User: How does this starting minibinder sit on its target, acyl carrier protein from Pseudomonadota?

Target: MPKQCPAEMELAELIVSSLNLEHLRAADLDPEAPLFGGSLGLDSIDALEIALAVSRHYGIHLRADHADNRNIFANLRALAQHIERERRASVVENP

Starting design: STAREQLRRLERIVERNADIPYVLSPEQERIYEEIMGIVIREKREKGLSVKEQIYLLIELAMNAGLYTEAIYLFIKKFVAYIRALMN

Predicted starting complex, target first:
């Protein structure tokens, strides 16, 4: 399996703990495998729980109807990259 | 799973996110009421479980273009509504 980078490891731990996935360890999440529609069996409530956990933990806002949501939530790597982009945007303040 | 078990799942989401400081606007409150009118009608017509009702609520809220935090507050309001029905 592809290895998780530190940001992906942090996100994976957040996801597993938020969803109470007793049979899955954070380190076992393939960062390039689909988060939804694949073997994980996650539903729309799970998707919302992940979005809420990400918003709380990283201090960012996620729009449910964002045009790029399918790409952003495609896999662990894509979501981690989106979080990093949002963090950088909030640090570069221009009111 | 039973209605109580499905409610417990939603209650966990509410508890985990209780510190979210987001407040619904009057327009978002109106959207909630419109969505609940639809959910209640569909429940009556199709016999929706608690889980199916929340799926429908989330779908409609997403179609309305709300931030995730607003959808959370809709879930919180829905949980209060279901708890009132069970008492």
């Amino acid at each position: 399996m592809p290895k998780q980078c530190p940001a992906e490891m942090e996100l994976a731990e957040l996801i597993v703990s938020s969803l109470n996935l007793e049979h899955l360890r954070a380190a076992d999440l393939d960062p390039e495998a689909p988060l939804f529609g694949g073997s994980l069996g996650l539903d729309s409530i799970d998707a919302l729980e992940i979005a809420l956990a990400v918003s709380r933990h990283y201090g960012i806002h996620l729009r449910a109807d964002h045009a790029d949501n399918r790409n952003i939530f495609a896999n662990l790597r894509a979501l981690a990259q989106h979080i990093e982009r949002e963090r950088r945007a909030s640090v570069v303040e221009n009111p | 799973s039973t209605a109580r078990e499905q409610l417990r799942r939603l209650e966990r989401i509410v508890e985990r996110n209780a510190d979210i400081p987001y407040v619904l606007s009057p327009e978002q409150e109106r959207i909630y009421e419109e969505i609940m009118g639809i959910v209640i009608r569909e429940k009556r017509e199709k016999g929706l479980s608690v889980k199916e009702q929340i799926y429908l609520l989330i779908e409609l809220a997403m179609n309305a273009g709300l931030y995730t935090e607003a959808i959370y507050l809709f879930i919180k309001k829905f949980v209060a509504y279901i708890r009132a029905l069970m008492n």

Model: The binder's first helix faces an acidic stretch, with R9 pairing with target D43 and D46, and R16 with target E49. Its third and fourth helices cover target I45, L48 and L52, while the loop between them runs alongside target H61 to A64. All structures and outcomes here come from computation, not from experiment.

User: Binder R9 also rests against target I45, and loop residue L66 shares a backbone hydrogen bond with target A64. Should I expect R9V with L66V to boost binding?

Model: No, expect a decline from the parent sequence, meaning the best design so far. V66 keeps the backbone bond, but V9 makes no lasting contact. A short, uncharged side chain cannot replace arginine's salt bridges, which is the likely cost.

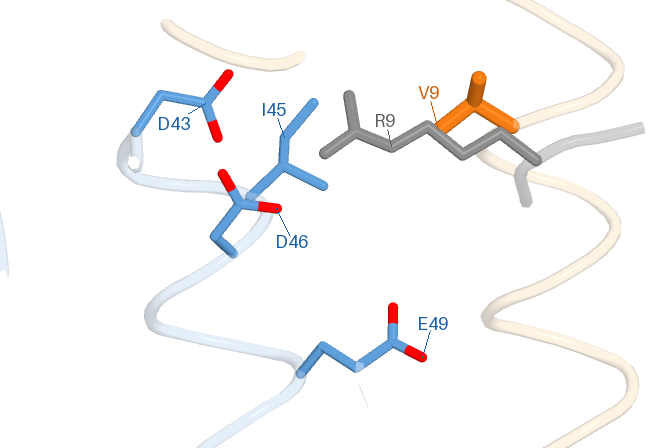
R9V near target D43, I45 and D46, with the old side chain gray, the new one orange and target residues blue. These views use one predicted model apiece and draw its polar contacts as dashes; a bond that most other predictions lack is treated as absent in the text.

User: In the third helix, Y55 hydrogen-bonds to target D43 and touches I45, while loop residue Y67 lies against target H61 and R63. What's the binding verdict on Y55K with Y67S?

Model: No real change is predicted, so the parent sequence stays. K55 still touches target I45, and both it and binder K51 form salt bridges with target D43. S67 loses the tyrosine's contacts, so the gains and losses may cancel.

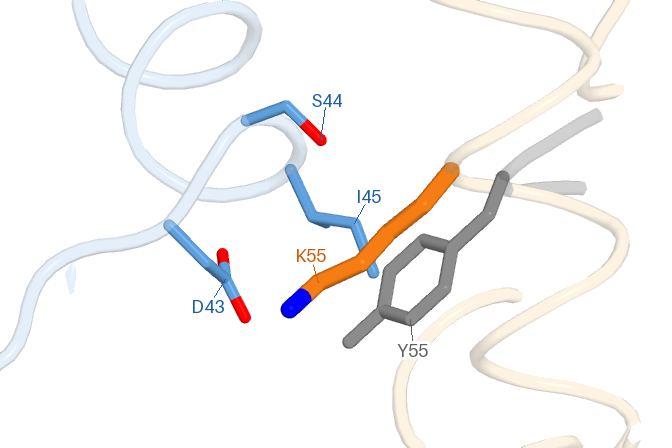
Y55K beside target D43, S44 and I45.

User: R9M replaces the arginine at target D43 and D46, and I75L changes a fourth-helix contact with target L48. Would this variant bind more weakly than the parent sequence, or more strongly?

Model: More weakly, the model suggests. M9 finds no stable partner, L75 only grazes target L48, and binder T68 shifts its packing from target L52 to L62. Methionine is long but uncharged, so lost salt bridges and looser packing may both contribute.

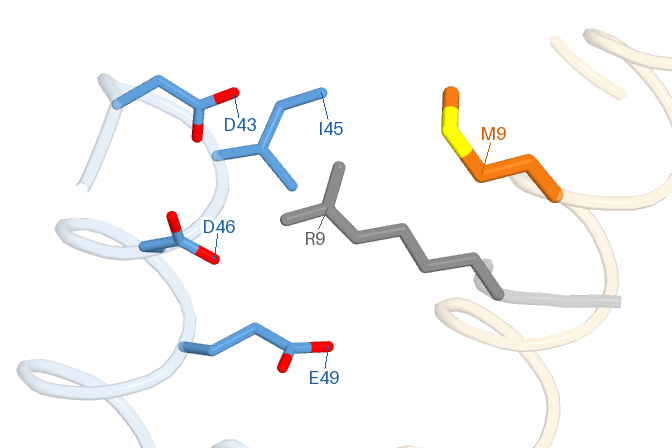
R9M with target D43, I45 and D46.

User: Can you tell me whether R9M with R16E improves or worsens binding? Those arginines pair with target D43, D46 and E49.

Model: It worsens predicted binding greatly, and no reliable bound arrangement emerges. Probably the acidic stretch repels the new glutamate just as the attraction from binder R9 disappears.

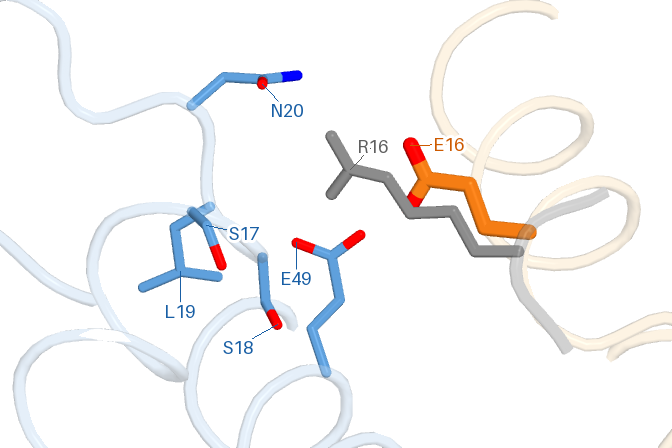
R16E with target S18, N20 and E49.

User: Binder Y67 leans on target H61 and R63, and E69, in the fourth helix, hydrogen-bonds to that histidine. Could you help me understand how Y67W with E69D affects recognition?

Model: Recognition is predicted to suffer. W67 keeps the same partners and binder L10 picks up target I45, but D69 hardly reaches target H61. Aspartate may be too short for the hydrogen bond, though a cost from tryptophan cannot be excluded.

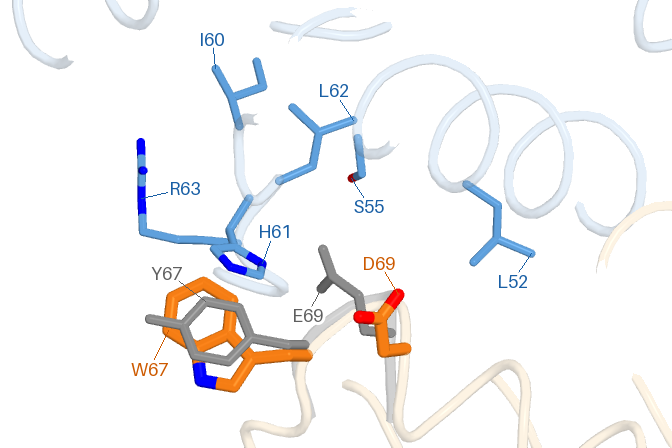
Y67W and E69D around target H61, L62 and R63.

User: In the first helix, I13 touches target E49, a turn along from R9 and its salt bridges. Should I expect R9F with I13H to boost binding?

Model: No, expect a steep decline. The binder cannot be placed with confidence, so there are no new contacts to read. Plausibly, bulky rings with little or no charge suit this acidic surface poorly.

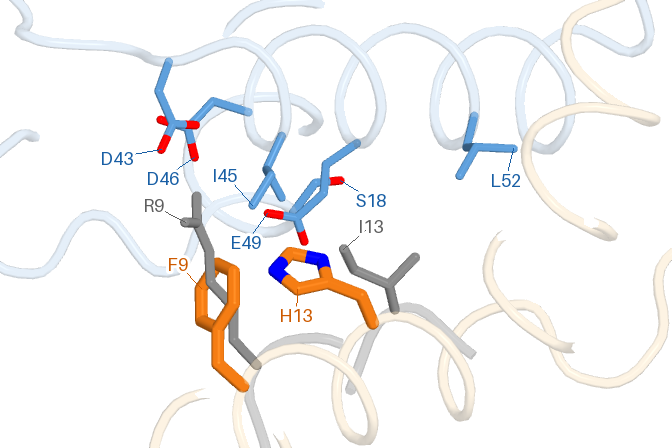
I13H and R9F, with the variant laid onto the earlier design's pose, near target D43, I45, D46 and E49.

User: Binder R16 pairs with target E49, while I58, in the third helix, only brushes target I45. What's the verdict on R16K with I58K?

Model: Favorable: stronger binding is predicted, and both edits enter the parent sequence. K16 keeps the salt bridge, hydrogen-bonds to the backbone of target S18, and makes a backbone hydrogen bond to target R56. K58 hydrogen-bonds to target S44 and lies against L48, while binder K51 pairs with target D43. Adding polar contacts while preserving the positive charge probably helps, though neither edit can be credited alone.

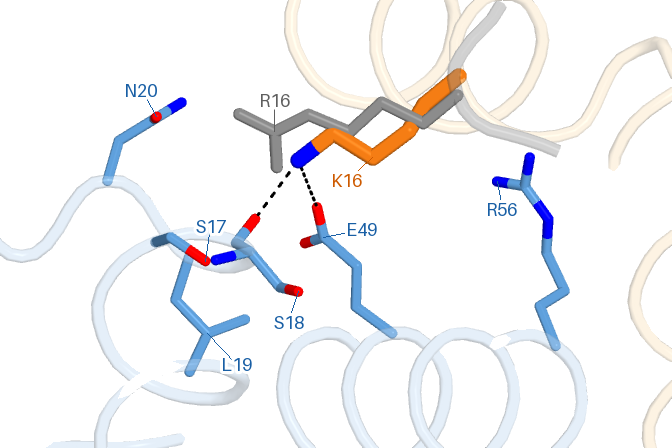
R16K among target S18, E49 and R56.

User: In the binder's loops, D19 forms a salt bridge with target R56, and L66 bonds to the backbone of target A64. Would D19R with L66I bind more weakly or more strongly?

Model: Far more weakly, by prediction, with no dependable placement on the target. Reversing the charge sets arginine against arginine, a likely source of repulsion. Isoleucine branches close to the backbone and might also strain its loop.

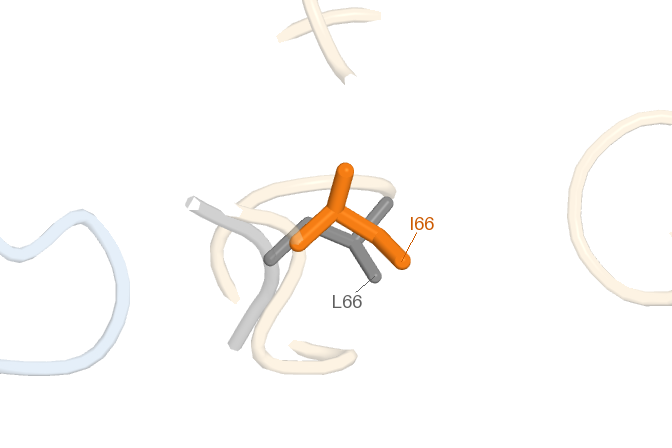
L66I, with no target residue close enough to be drawn.

User: Binder K16 contacts target S18, E49 and R56, and L66 has its backbone bond to target A64. Does K16H with L66I improve or worsen binding?

Model: It sharply worsens computed binding, and the bound arrangement is again uncertain. Histidine is shorter than lysine and mostly neutral, so it probably pairs poorly with target E49. L66I could share the blame.

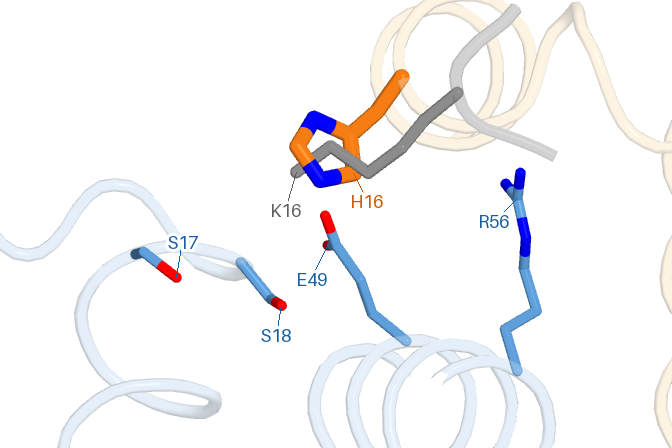
K16H with target S18, E49 and R56.

User: K16D changes that same partner of target E49, and M62F changes a third-helix residue nestled against target A64 and H66. I wonder how they affect recognition together.

Model: Recognition suffers badly in the model. D16 retains only a faint touch on target R56, and F62 touches target H66 but not A64. Binder N17, K51 and Y55 also lose contacts with target R56, D43 and S44, respectively. Repulsion from target E49 and an awkwardly fitting ring are both plausible causes.

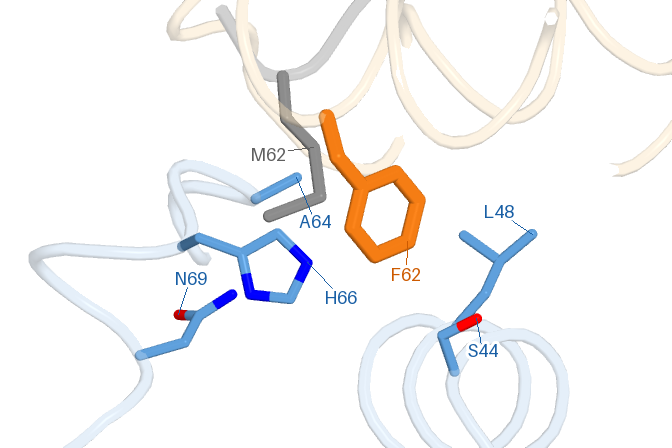
M62F near target A64, H66 and N69.

User: Binder K58 contacts target S44 and L48, while loop residue G65 scarcely meets target R63. Should I expect K58I with G65Q to boost binding?

Model: Yes, a boost is predicted, and this becomes the parent sequence. The restored I58 sits against target S44 and I45, and Q65 makes a backbone hydrogen bond to target R63. Binder Q6 and L10 gain contact with target I45, and binder N63 with target H66. In exchange, binder K16 loses its bond to target R56, K51 its salt bridge, and I54 its packing on target I45. Replacing flexible glycine may steady the loop, and lysine at binder position 58 appears dispensable.

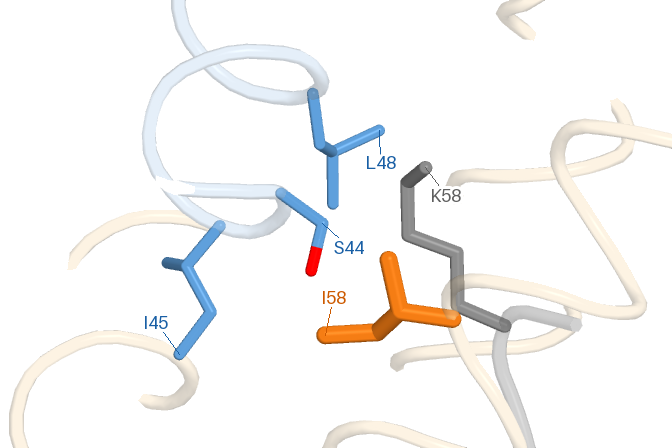
K58I beside target S44, I45 and L48.

User: Third-helix I54 now just skims target I45, and fourth-helix I71 rests on target L48. What's the binding verdict on I54V with I71L?

Model: Favorable: modelled binding strengthens, and both edits carry forward. V54 settles against target I45, while L71 spans target L48 and A64. Binder M62 gains packing on target D65, H66 and N69, although binder Q6 and N63 lose theirs. Both edits preserve hydrophobic character, so a better match in shape is the likely explanation.

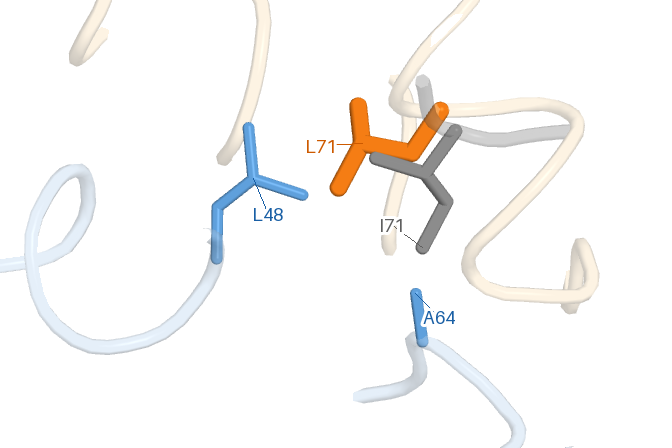
I71L with target L48 and A64.

User: Third-helix E59 lies against target H66 and makes a backbone hydrogen bond to it, while binder L66 bonds to target A64. Would E59T with L66V bind more weakly or more strongly?

Model: Much more weakly, according to the prediction. T59 has no persistent contact, and V66 hardly meets target A64. Binder M62 loses target D65 and H66, and binder N63 loses its hydrogen bond to that histidine. Both new residues branch near the backbone, which may distort the helix and the loop after it.

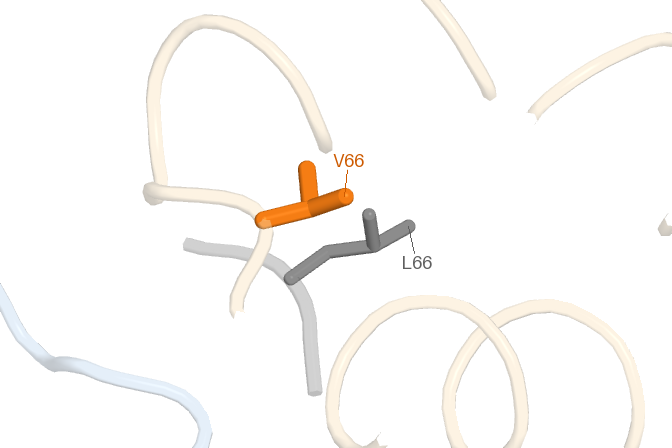
L66V, with no target residue near enough to show.

User: Binder M62 touches target A64, D65, H66 and N69, and binder Y67 covers target H61 and R63. Can you tell me whether M62F with Y67H improves or worsens binding?

Model: It is predicted to worsen it considerably. F62 only grazes target H66, and H67 only grazes target R63. Binder N63, Q65 and L66 all lose hydrogen bonds to the target. A rigid ring replacing methionine and a smaller one replacing tyrosine may together unseat this edge of the interface.

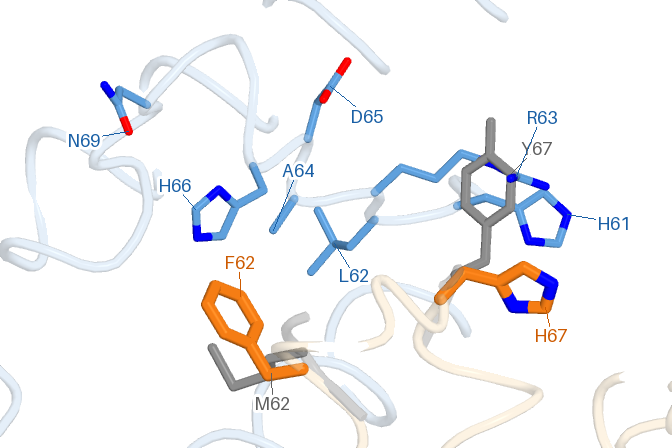
M62F and Y67H along target H61, R63, A64 and H66.

User: Fourth-helix T68 touches target A51 and L52, and bonds to the backbone of target L62 through both its own backbone and its hydroxyl. How is recognition affected by T68I together with M62F, at the methionine spanning target A64 to N69?

Model: Predicted recognition suffers greatly. I68 keeps the backbone bond and adds packing on target L48 and L62, and binder E69 gains a hydrogen bond to target S55. However, the hydroxyl's bond is gone, and F62 misses target D65 and N69. The extra hydrophobic contact apparently cannot repay those losses.

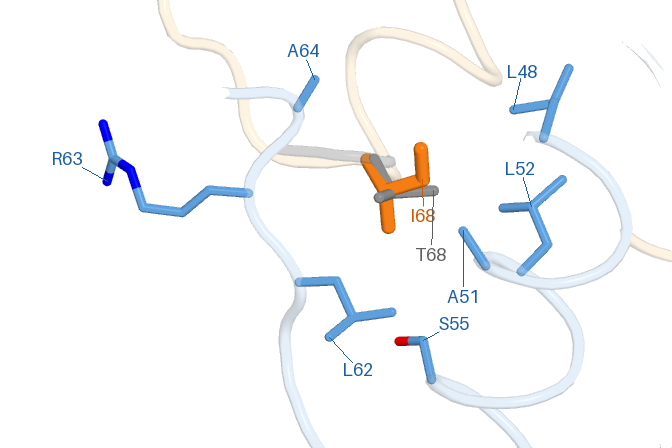
T68I among target L48, A51, L52 and L62.

User: M62T shortens that same methionine, and Y72K replaces a fourth-helix tyrosine lying on target L52. Should I expect the pair to boost binding?

Model: No, expect a large decline. T62 reaches target A64 and D65 but not H66 or N69, and binder N63 loses its bond to target H66. K72 still touches target L52. Threonine probably lacks the reach, and lysine may cover a leucine less well than an aromatic ring does.

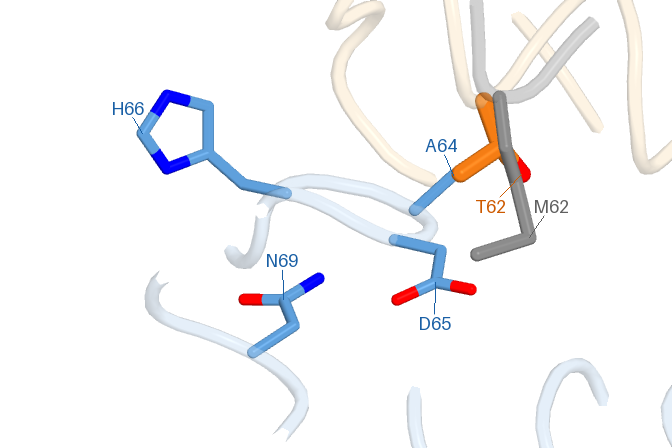
M62T with target A64, D65, H66 and N69.

User: Which design comes out best overall?

Model: The one carrying R16K, I54V, G65Q and I71L. It is predicted to bind far better than the start, with a confidently modelled interface.

Final design: STAREQLRRLERIVEKNADIPYVLSPEQERIYEEIMGIVIREKREKGLSVKEQVYLLIELAMNAQLYTEALYLFIKKFVAYIRALMN

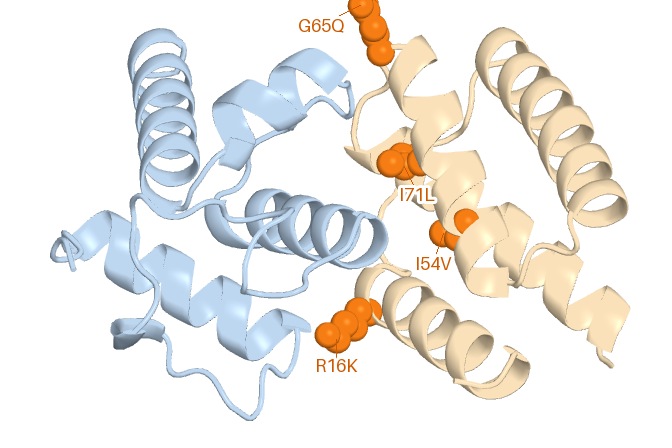
The final complex, with the target pale blue, the binder pale orange and side chains that differ from the start as orange spheres.

User: What does this target want from a binder?

Model: The predictions favor complementary charges: binder R9 at target D43 and D46, binder K16 at target E49, and binder D19 at target R56. They favor well-fitted hydrophobic side chains, with binder L10, V54, Y55 and I58 around target I45, and binder L71, Y72 and I75 over target L48 and L52.

Along target H61 to N69, they favor a flexible methionine at binder position 62, backbone hydrogen bonds from binder Q65 and L66, a threonine hydroxyl at 68, and glutamates at 59 and 69 beside the target's histidines.

Because the edits come in pairs, individual preferences remain inferences. Still, the predictions argue against removing the binder's positive charge at 9 or 16, reversing the charge at 19, placing phenylalanine or threonine at 62, or putting valine or isoleucine at 66.